Designing an antibody against a cyanobacterial HicB-like protein

A cysteine on a strand lies amid the aromatic and acidic side chains of this site. The target is a HicB-like antitoxin domain-containing protein from Cyanobacteriota, and the binder is an antibody Fv.

Target sequence: MNYRYSLLIQWSEEDKLYLVTLPEFAQLAMQPCSYGHSYEEAIANAQEAIAGYLEYCQEEGLTPPSPSSVAA

Starting design: VH: EVQLVQSGAEVKKPGESLKISCKGSGYTGTYVEIGWVRQMPGKGLEWMGIIDIRNSDTRYSPSFQGQVTISADKSITTAYLQWSSLKASDTAMYYCARRSKFFPGLRKFLWGQGTLVTVSS VL: DIVMTQTPLSSPVTLGQPASISCRSSQSLYSLFYRNSLSWLQQRPGQPPRLLIYEASNRASGVPDRFSGSGAGTDFTLKISRVEAEDVGVYYCMQTFQLPFTFGGGTKVEIK

This is the structural model for those sequences.
Amino acid sequence: MNYRYSLLIQWSEEDKLYLVTLPEFAQLAMQPCSYGHSYEEAIANAQEAIAGYLEYCQEEGLTPPSPSSVAA
Amino acid sequence: EVQLVQSGAEVKKPGESLKISCKGSGYTGTYVEIGWVRQMPGKGLEWMGIIDIRNSDTRYSPSFQGQVTISADKSITTAYLQWSSLKASDTAMYYCARRSKFFPGLRKFLWGQGTLVTVSS
Amino acid sequence: DIVMTQTPLSSPVTLGQPASISCRSSQSLYSLFYRNSLSWLQQRPGQPPRLLIYEASNRASGVPDRFSGSGAGTDFTLKISRVEAEDVGVYYCMQTFQLPFTFGGGTKVEIK
Repeated sequence: MNYRYSLLIQWSEEDKLYLVTLPEFAQLAMQPCSYGHSYEEAIANAQEAIAGYLEYCQEEGLTPPSPSSVAA
Repeated sequence: EVQLVQSGAEVKKPGESLKISCKGSGYTGTYVEIGWVRQMPGKGLEWMGIIDIRNSDTRYSPSFQGQVTISADKSITTAYLQWSSLKASDTAMYYCARRSKFFPGLRKFLWGQGTLVTVSS
Repeated sequence: DIVMTQTPLSSPVTLGQPASISCRSSQSLYSLFYRNSLSWLQQRPGQPPRLLIYEASNRASGVPDRFSGSGAGTDFTLKISRVEAEDVGVYYCMQTFQLPFTFGGGTKVEIK
């Protein structure tokens, strides 16, 4: 799956995990959205979280946030 | 709207097997966990275990480990709770509860209507 | 296992008066990812549990604003500002911080 959402990955000493925030989802107040024990795992889990949220939106008739673009 | 629908009430004898189900309607994604909760007559709530629908990773409360089997069929977003040999002490109401694995706002539990299991001679 | 201690066991209340239910956990339920992983459930007579409050203080959809949750870490409170007849039932706290998830012993709210 090639999602175009931004990912912010930050280490949490408290959780001993890499936590993932999606800047486009800031208005949802549901951050961080996923985690991992490595960068690779955190990214993979973020993709699964995005996929699950998009399915939820489709089933509930909600519009998900639009991905941000970097200006050319 | 998302709902959890559990299978109907059961009346069984000691020693019989039983498998009850919990199916999500509306939300069909596989990025969910389904837990099972027992409530004995007149008693509080007890967590039995939980299963990740996508990969069937299952975690039991210690007091239920080896006493029941929790399983899932991700193709129909259904979780199961089963006994190989029922005891009279298994008489209880059984609830399922579902949440998303990720996104904190989706991690809240949605509860099923319950399945009454009566085990008597 | 995280032990959840809920008080009182019974809360008879005059209609229109407030009710307050306390829940204490044997360890902190807070982390950056899980936040305060404490939920409050209502179980009306003969009905399944219903989610009232999640993450200690957030009301679930359709829950009246007379229900409020507060607290953090190990000490949590559910308040009903003015008890109505439909609020009769048993209330449970539930921690979802660490498996196995555990419940408080329940508080029976009834009209006296």

HC and LC mark the binder's heavy and light chains, each numbered sequentially. All structures and binding effects are computed, not measured, and may be mistaken. Each variant is built on and compared with the baseline, the best design so far.

Problem: Would LC Arg35→Gly loosen the binder's grip on the target?

Solution: Yes, its predicted grip loosens. This CDR-L1 mutation removes a positive charge and frees the backbone. Neither design has a reliable pose, so contacts cannot explain the loss.

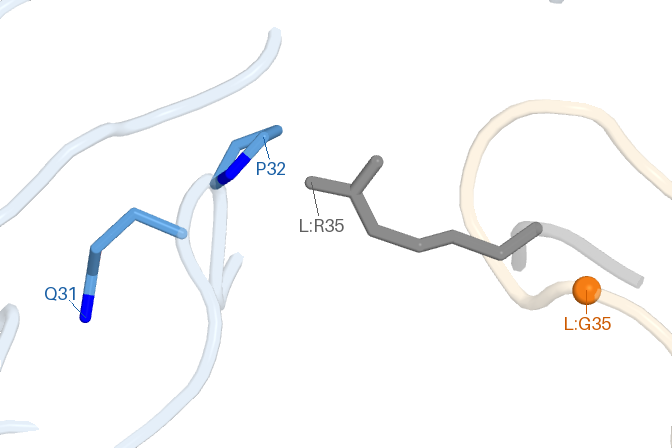
LC Arg35→Gly, with the old side chain gray, the new residue orange and target Gln31 and Pro32 blue. The close-ups each come from a single predicted structure, whose polar contacts are dashed; the text follows the consensus of the predictions, so the two can differ.

Problem: Does LC Leu32→Thr disrupt association with the target?

Solution: No, predicted association is promoted, and this variant becomes the baseline. The complex now has a well-defined pose, in which this CDR-L1 threonine hydrogen-bonds to target Glu14 and rests against target Leu19. Its hydroxyl and methyl groups plausibly suit this partly polar, partly greasy patch.

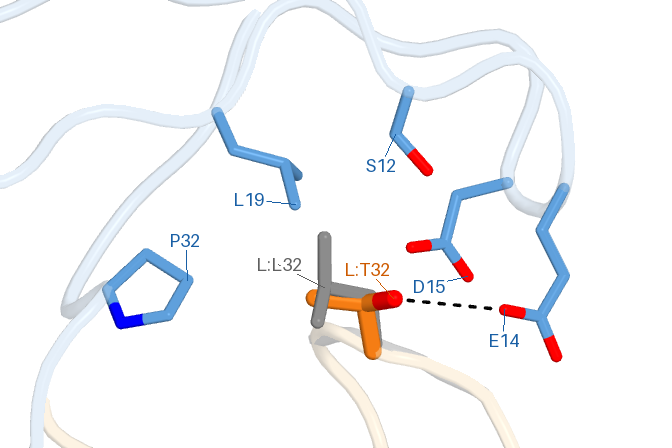
LC Leu32→Thr beside target Glu14, Asp15 and Leu19.

Problem: Is the LC Phe33→His variant a poorer binder than the baseline?

Solution: Yes, it is predicted to be far poorer. In CDR-L1, the phenylalanine lies against target Leu19 and Pro32 through Tyr35, while its backbone hydrogen-bonds to target Asp15. With histidine the pose becomes uncertain, perhaps because a polar ring suits this largely nonpolar surface badly.

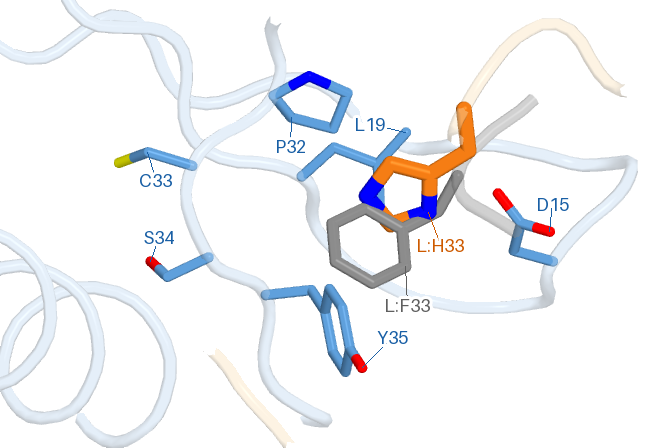
LC Phe33→His with target Asp15, Leu19 and Pro32 through Tyr35.

Problem: Does HC Thr30→Val + HC Gly105→Phe lose or gain affinity?

Solution: It loses a great deal of predicted affinity. The CDR-H1 threonine makes a backbone hydrogen bond to target Glu55, and the CDR-H3 glycine grazes target Met30. The variant cannot be placed reliably. A bulky ring may distort CDR-H3, but the two effects are not separated here.

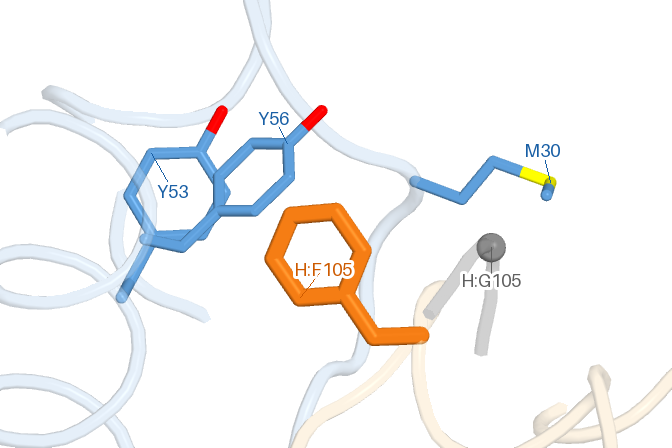
HC Gly105→Phe, laid onto the baseline pose, near target Met30, Tyr53 and Tyr56.

Problem: What effect does HC Phe102→Thr have on affinity?

Solution: Computed affinity decreases sharply. This CDR-H3 ring spans the target's strand at Ser34 and Tyr35 and its helix at Asn45, Glu48 and Ala49. A short, branched threonine probably cannot bridge the two, and no dependable pose emerges.

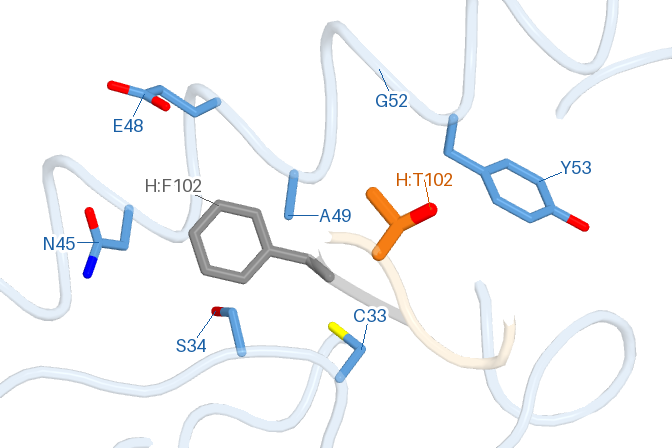
HC Phe102→Thr, laid onto the baseline pose, among target Ser34, Asn45, Glu48 and Ala49.

Problem: If HC Tyr31→Phe + LC Ser31→Arg were made, would it lose grip?

Solution: Yes, its modelled grip loosens greatly. The CDR-H1 tyrosine lies along target Glu48, Ala51, Gly52 and Glu55, while the CDR-L1 serine touches target Glu14 and hydrogen-bonds to target Asp15. The variant has no clear pose, which could reflect the missing tyrosine hydroxyl, the bulky arginine or both.

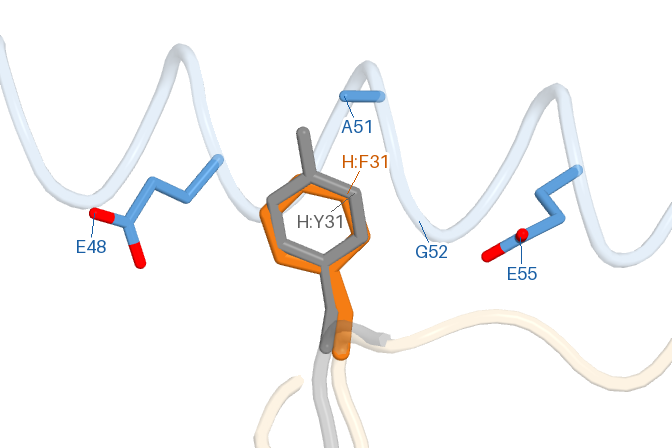
HC Tyr31→Phe beside target Glu48, Ala51, Gly52 and Glu55.

Problem: Does HC Gly105→Val disrupt association?

Solution: Yes, predicted association is disrupted. Glycine's faint contact with target Met30 hardly explains why the pose becomes uncertain. Since both variants that enlarge this residue fare worse, CDR-H3 may need glycine's small size or backbone freedom.

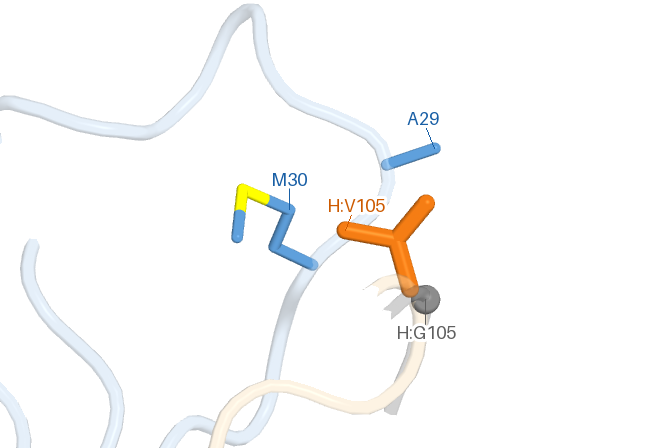
HC Gly105→Val near target Ala29 and Met30.

Problem: Is HC Phe102→Lys a poorer binder than the baseline?

Solution: Yes, it is expected to be much poorer. The ring's packing between the target's strand and helix gives way to an unresolved pose. Although target Glu48 is close, a flexible, charged chain apparently makes a poor substitute.

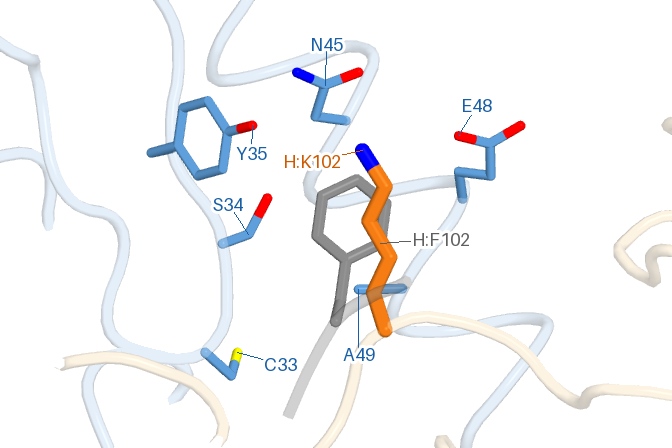
HC Phe102→Lys among target Ser34, Tyr35, Asn45, Glu48 and Ala49.

Problem: Does LC Ser31→Asp lose or gain affinity?

Solution: It loses heavily in predicted affinity, and no trustworthy pose remains. Serine hydrogen-bonds to target Asp15 and touches target Glu14. Aspartate brings a negative charge to these two acids, so repulsion is a likely cause.

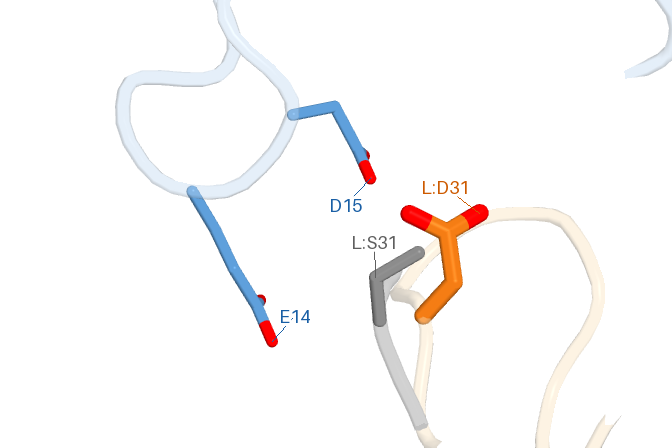
LC Ser31→Asp, laid onto the baseline pose, beside target Glu14 and Asp15.

Problem: How does LC Ser31→Gly affect affinity?

Solution: Predicted affinity decreases. Glycine only brushes target Glu14 and Asp15, giving up serine's hydrogen bond. New backbone hydrogen bonds, from HC Thr28 to target Glu59 and from LC Thr32 to target Asp15, seem not to compensate.

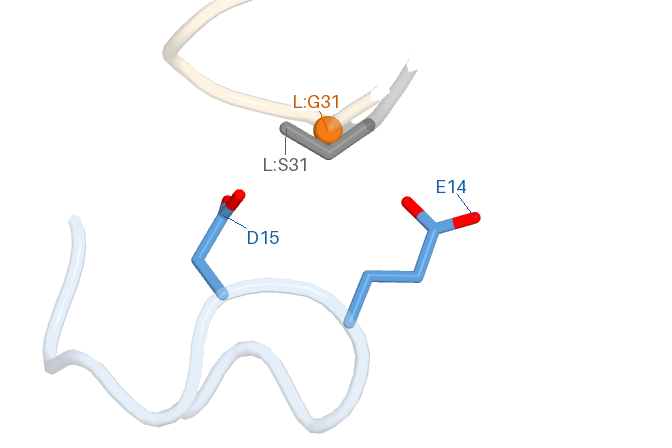
LC Ser31→Gly beside target Glu14 and Asp15.

Problem: Would HC Phe102→Ser + LC Phe33→Ile lose grip on the target?

Solution: No, its predicted grip stays about the same, and the baseline is retained. Serine trades the ring's contacts for hydrogen bonds to the backbone of target Ala49 and Tyr53, and touches target Gly52 and Tyr53. Isoleucine still meets target Leu19, Pro32 and Tyr35. Elsewhere, HC Lys101 gains contact with target Glu48, while HC Phe103 loses its backbone bond to target Cys33. These and other shifts appear to balance.

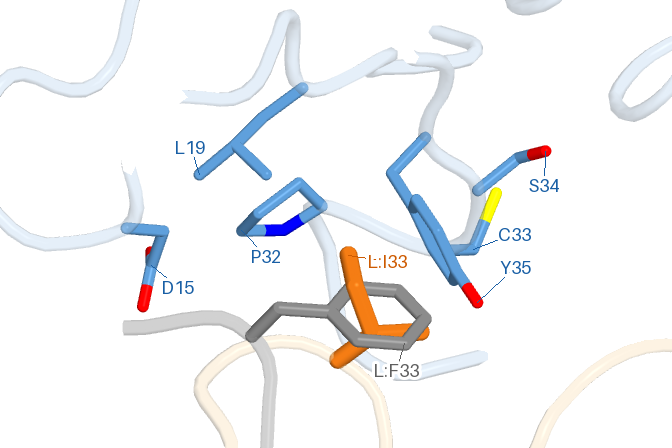
LC Phe33→Ile with target Leu19, Pro32 and Tyr35.

Problem: Does HC Ser100→Arg disrupt association?

Solution: No, predicted association is strongly promoted, and the mutation joins the baseline. This CDR-H3 serine has no lasting target contact. Arginine forms salt bridges with target Glu55 and Glu59, lies against target Glu55 and Tyr56, and hydrogen-bonds to the backbone of target Gly52. Its reach and positive charge seem well matched to this acidic helix.

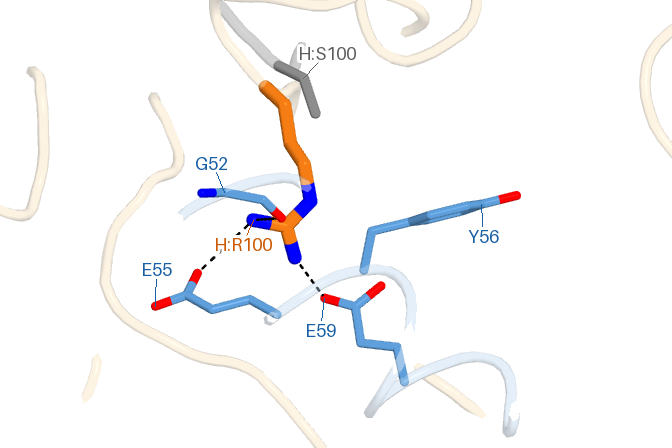
HC Ser100→Arg with target Gly52, Glu55, Tyr56 and Glu59.

Problem: Is LC Phe33→Ala + LC Tyr54→Phe a poorer binder than the baseline?

Solution: No, it is a better predicted binder, and both mutations are carried forward. Alanine gives up the ring's contacts with target Pro32 through Tyr35, but touches target Asp15 and keeps the backbone bond to it. HC Arg107 now hydrogen-bonds to target Tyr35 and LC Tyr34 leans against the same residue, perhaps using the vacated room. In the framework, LC Phe54 skims target Met30, where tyrosine had no steady contact. Neither mutation can be credited alone.

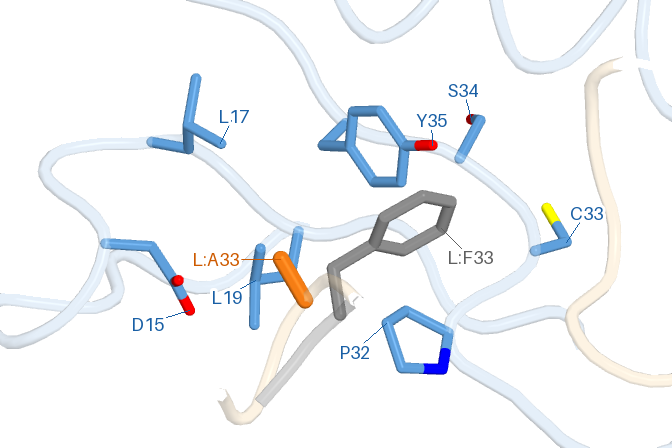
LC Phe33→Ala with target Asp15, Leu19 and Pro32 through Tyr35.

Problem: Does HC Phe103→Asp lose or gain affinity?

Solution: It suffers a large loss of computed affinity. This CDR-H3 phenylalanine nestles among target Phe25, Ala29, Cys33, Ala49 and Tyr53, and pairs its backbone with that of the cysteine. Aspartate retains only the contact with target Tyr53, and neighbouring HC Pro104 loses target Met30 and Gln31. A carboxylate is probably too costly to bury in this hydrophobic pocket.

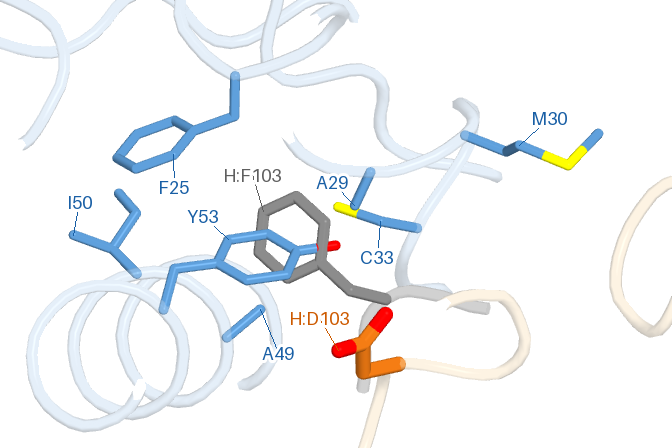
HC Phe103→Asp among target Phe25, Ala29, Cys33, Ala49 and Tyr53.

Problem: What does LC Ser31→Tyr + LC Arg35→Leu do to affinity?

Solution: Modelled affinity decreases. Tyrosine touches target Asp15 without serine's hydrogen bond, and leucine meets target Met30, whereas arginine grazes target Gln31 and Pro32. Hydrogen bonds from HC Arg107 to target Tyr35 and from LC Thr32 to target Glu14 also disappear. The lost bonds may outweigh the new packing, though either mutation could be responsible.

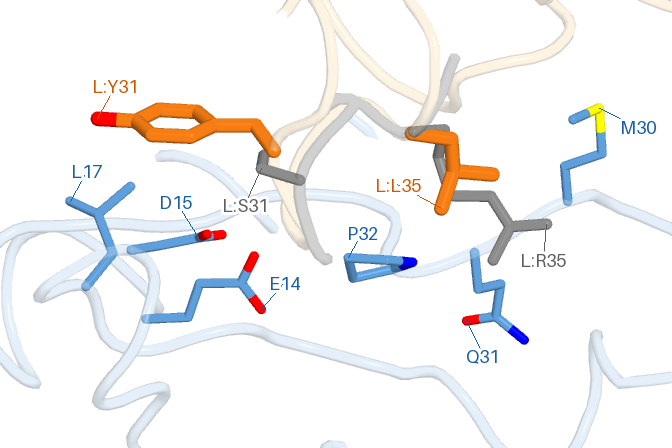
LC Ser31→Tyr + LC Arg35→Leu near target Asp15, Met30, Gln31 and Pro32.

Problem: Does HC Arg98→Asp + LC Ser31→Arg disrupt association?

Solution: Yes, predicted association is severely disrupted. The charge reversal in CDR-H3 removes a salt bridge to target Glu59, and both HC Tyr27 and HC Arg100 lose contacts on that helix. LC Arg31 replaces serine's hydrogen bond to target Asp15 with a salt bridge. A weaker hold on the helix is a plausible cause, but neither mutation is tested alone.

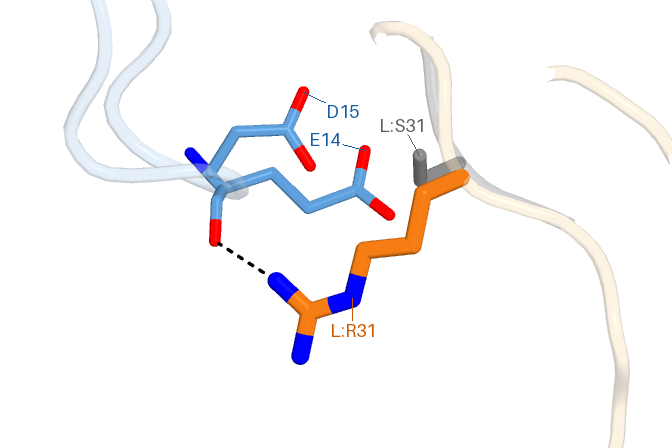
LC Ser31→Arg beside target Glu14 and Asp15.

The best design overall carries HC Ser100→Arg + LC Leu32→Thr + LC Phe33→Ala + LC Tyr54→Phe. It has a confidently modelled interface and is predicted to bind far better than the start.

Final design: VH: EVQLVQSGAEVKKPGESLKISCKGSGYTGTYVEIGWVRQMPGKGLEWMGIIDIRNSDTRYSPSFQGQVTISADKSITTAYLQWSSLKASDTAMYYCARRRKFFPGLRKFLWGQGTLVTVSS VL: DIVMTQTPLSSPVTLGQPASISCRSSQSLYSTAYRNSLSWLQQRPGQPPRLLIFEASNRASGVPDRFSGSGAGTDFTLKISRVEAEDVGVYYCMQTFQLPFTFGGGTKVEIK

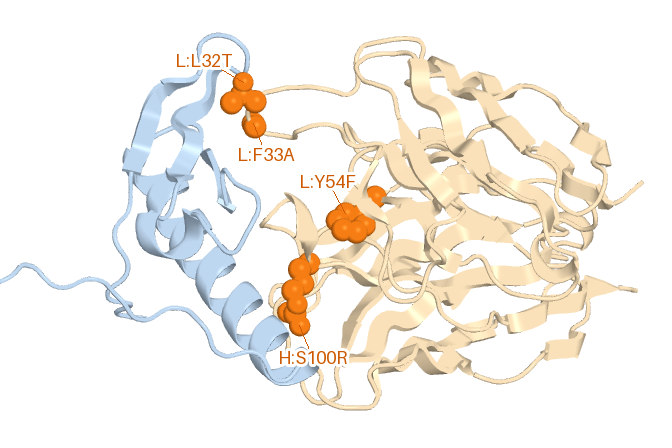
The final complex, with the target pale blue, the binder pale orange and side chains that differ from the start as orange spheres.

The predictions favor positive charge facing the target's acidic helix. HC Arg100 pairs with target Glu55 and Glu59, HC Arg98 with target Glu59, and HC Arg54 and HC Lys101 with target Glu48. They also favor a hydrophobic ring, HC Phe103, in the pocket around target Cys33. HC Phe102 is preferred over threonine or lysine, although serine is tolerated alongside LC Ile33, and HC Gly105 is best left small.

In CDR-L1, the predictions favor small hydroxyl-bearing residues, LC Ser31 and LC Thr32, beside target Glu14 and Asp15. LC Ala33 does well when paired with LC Phe54, and LC Arg35 is worth retaining. They argue against histidine at LC position 33, bulk at LC position 31, and new acidic side chains in the hydrophobic pocket or beside the target's own acids.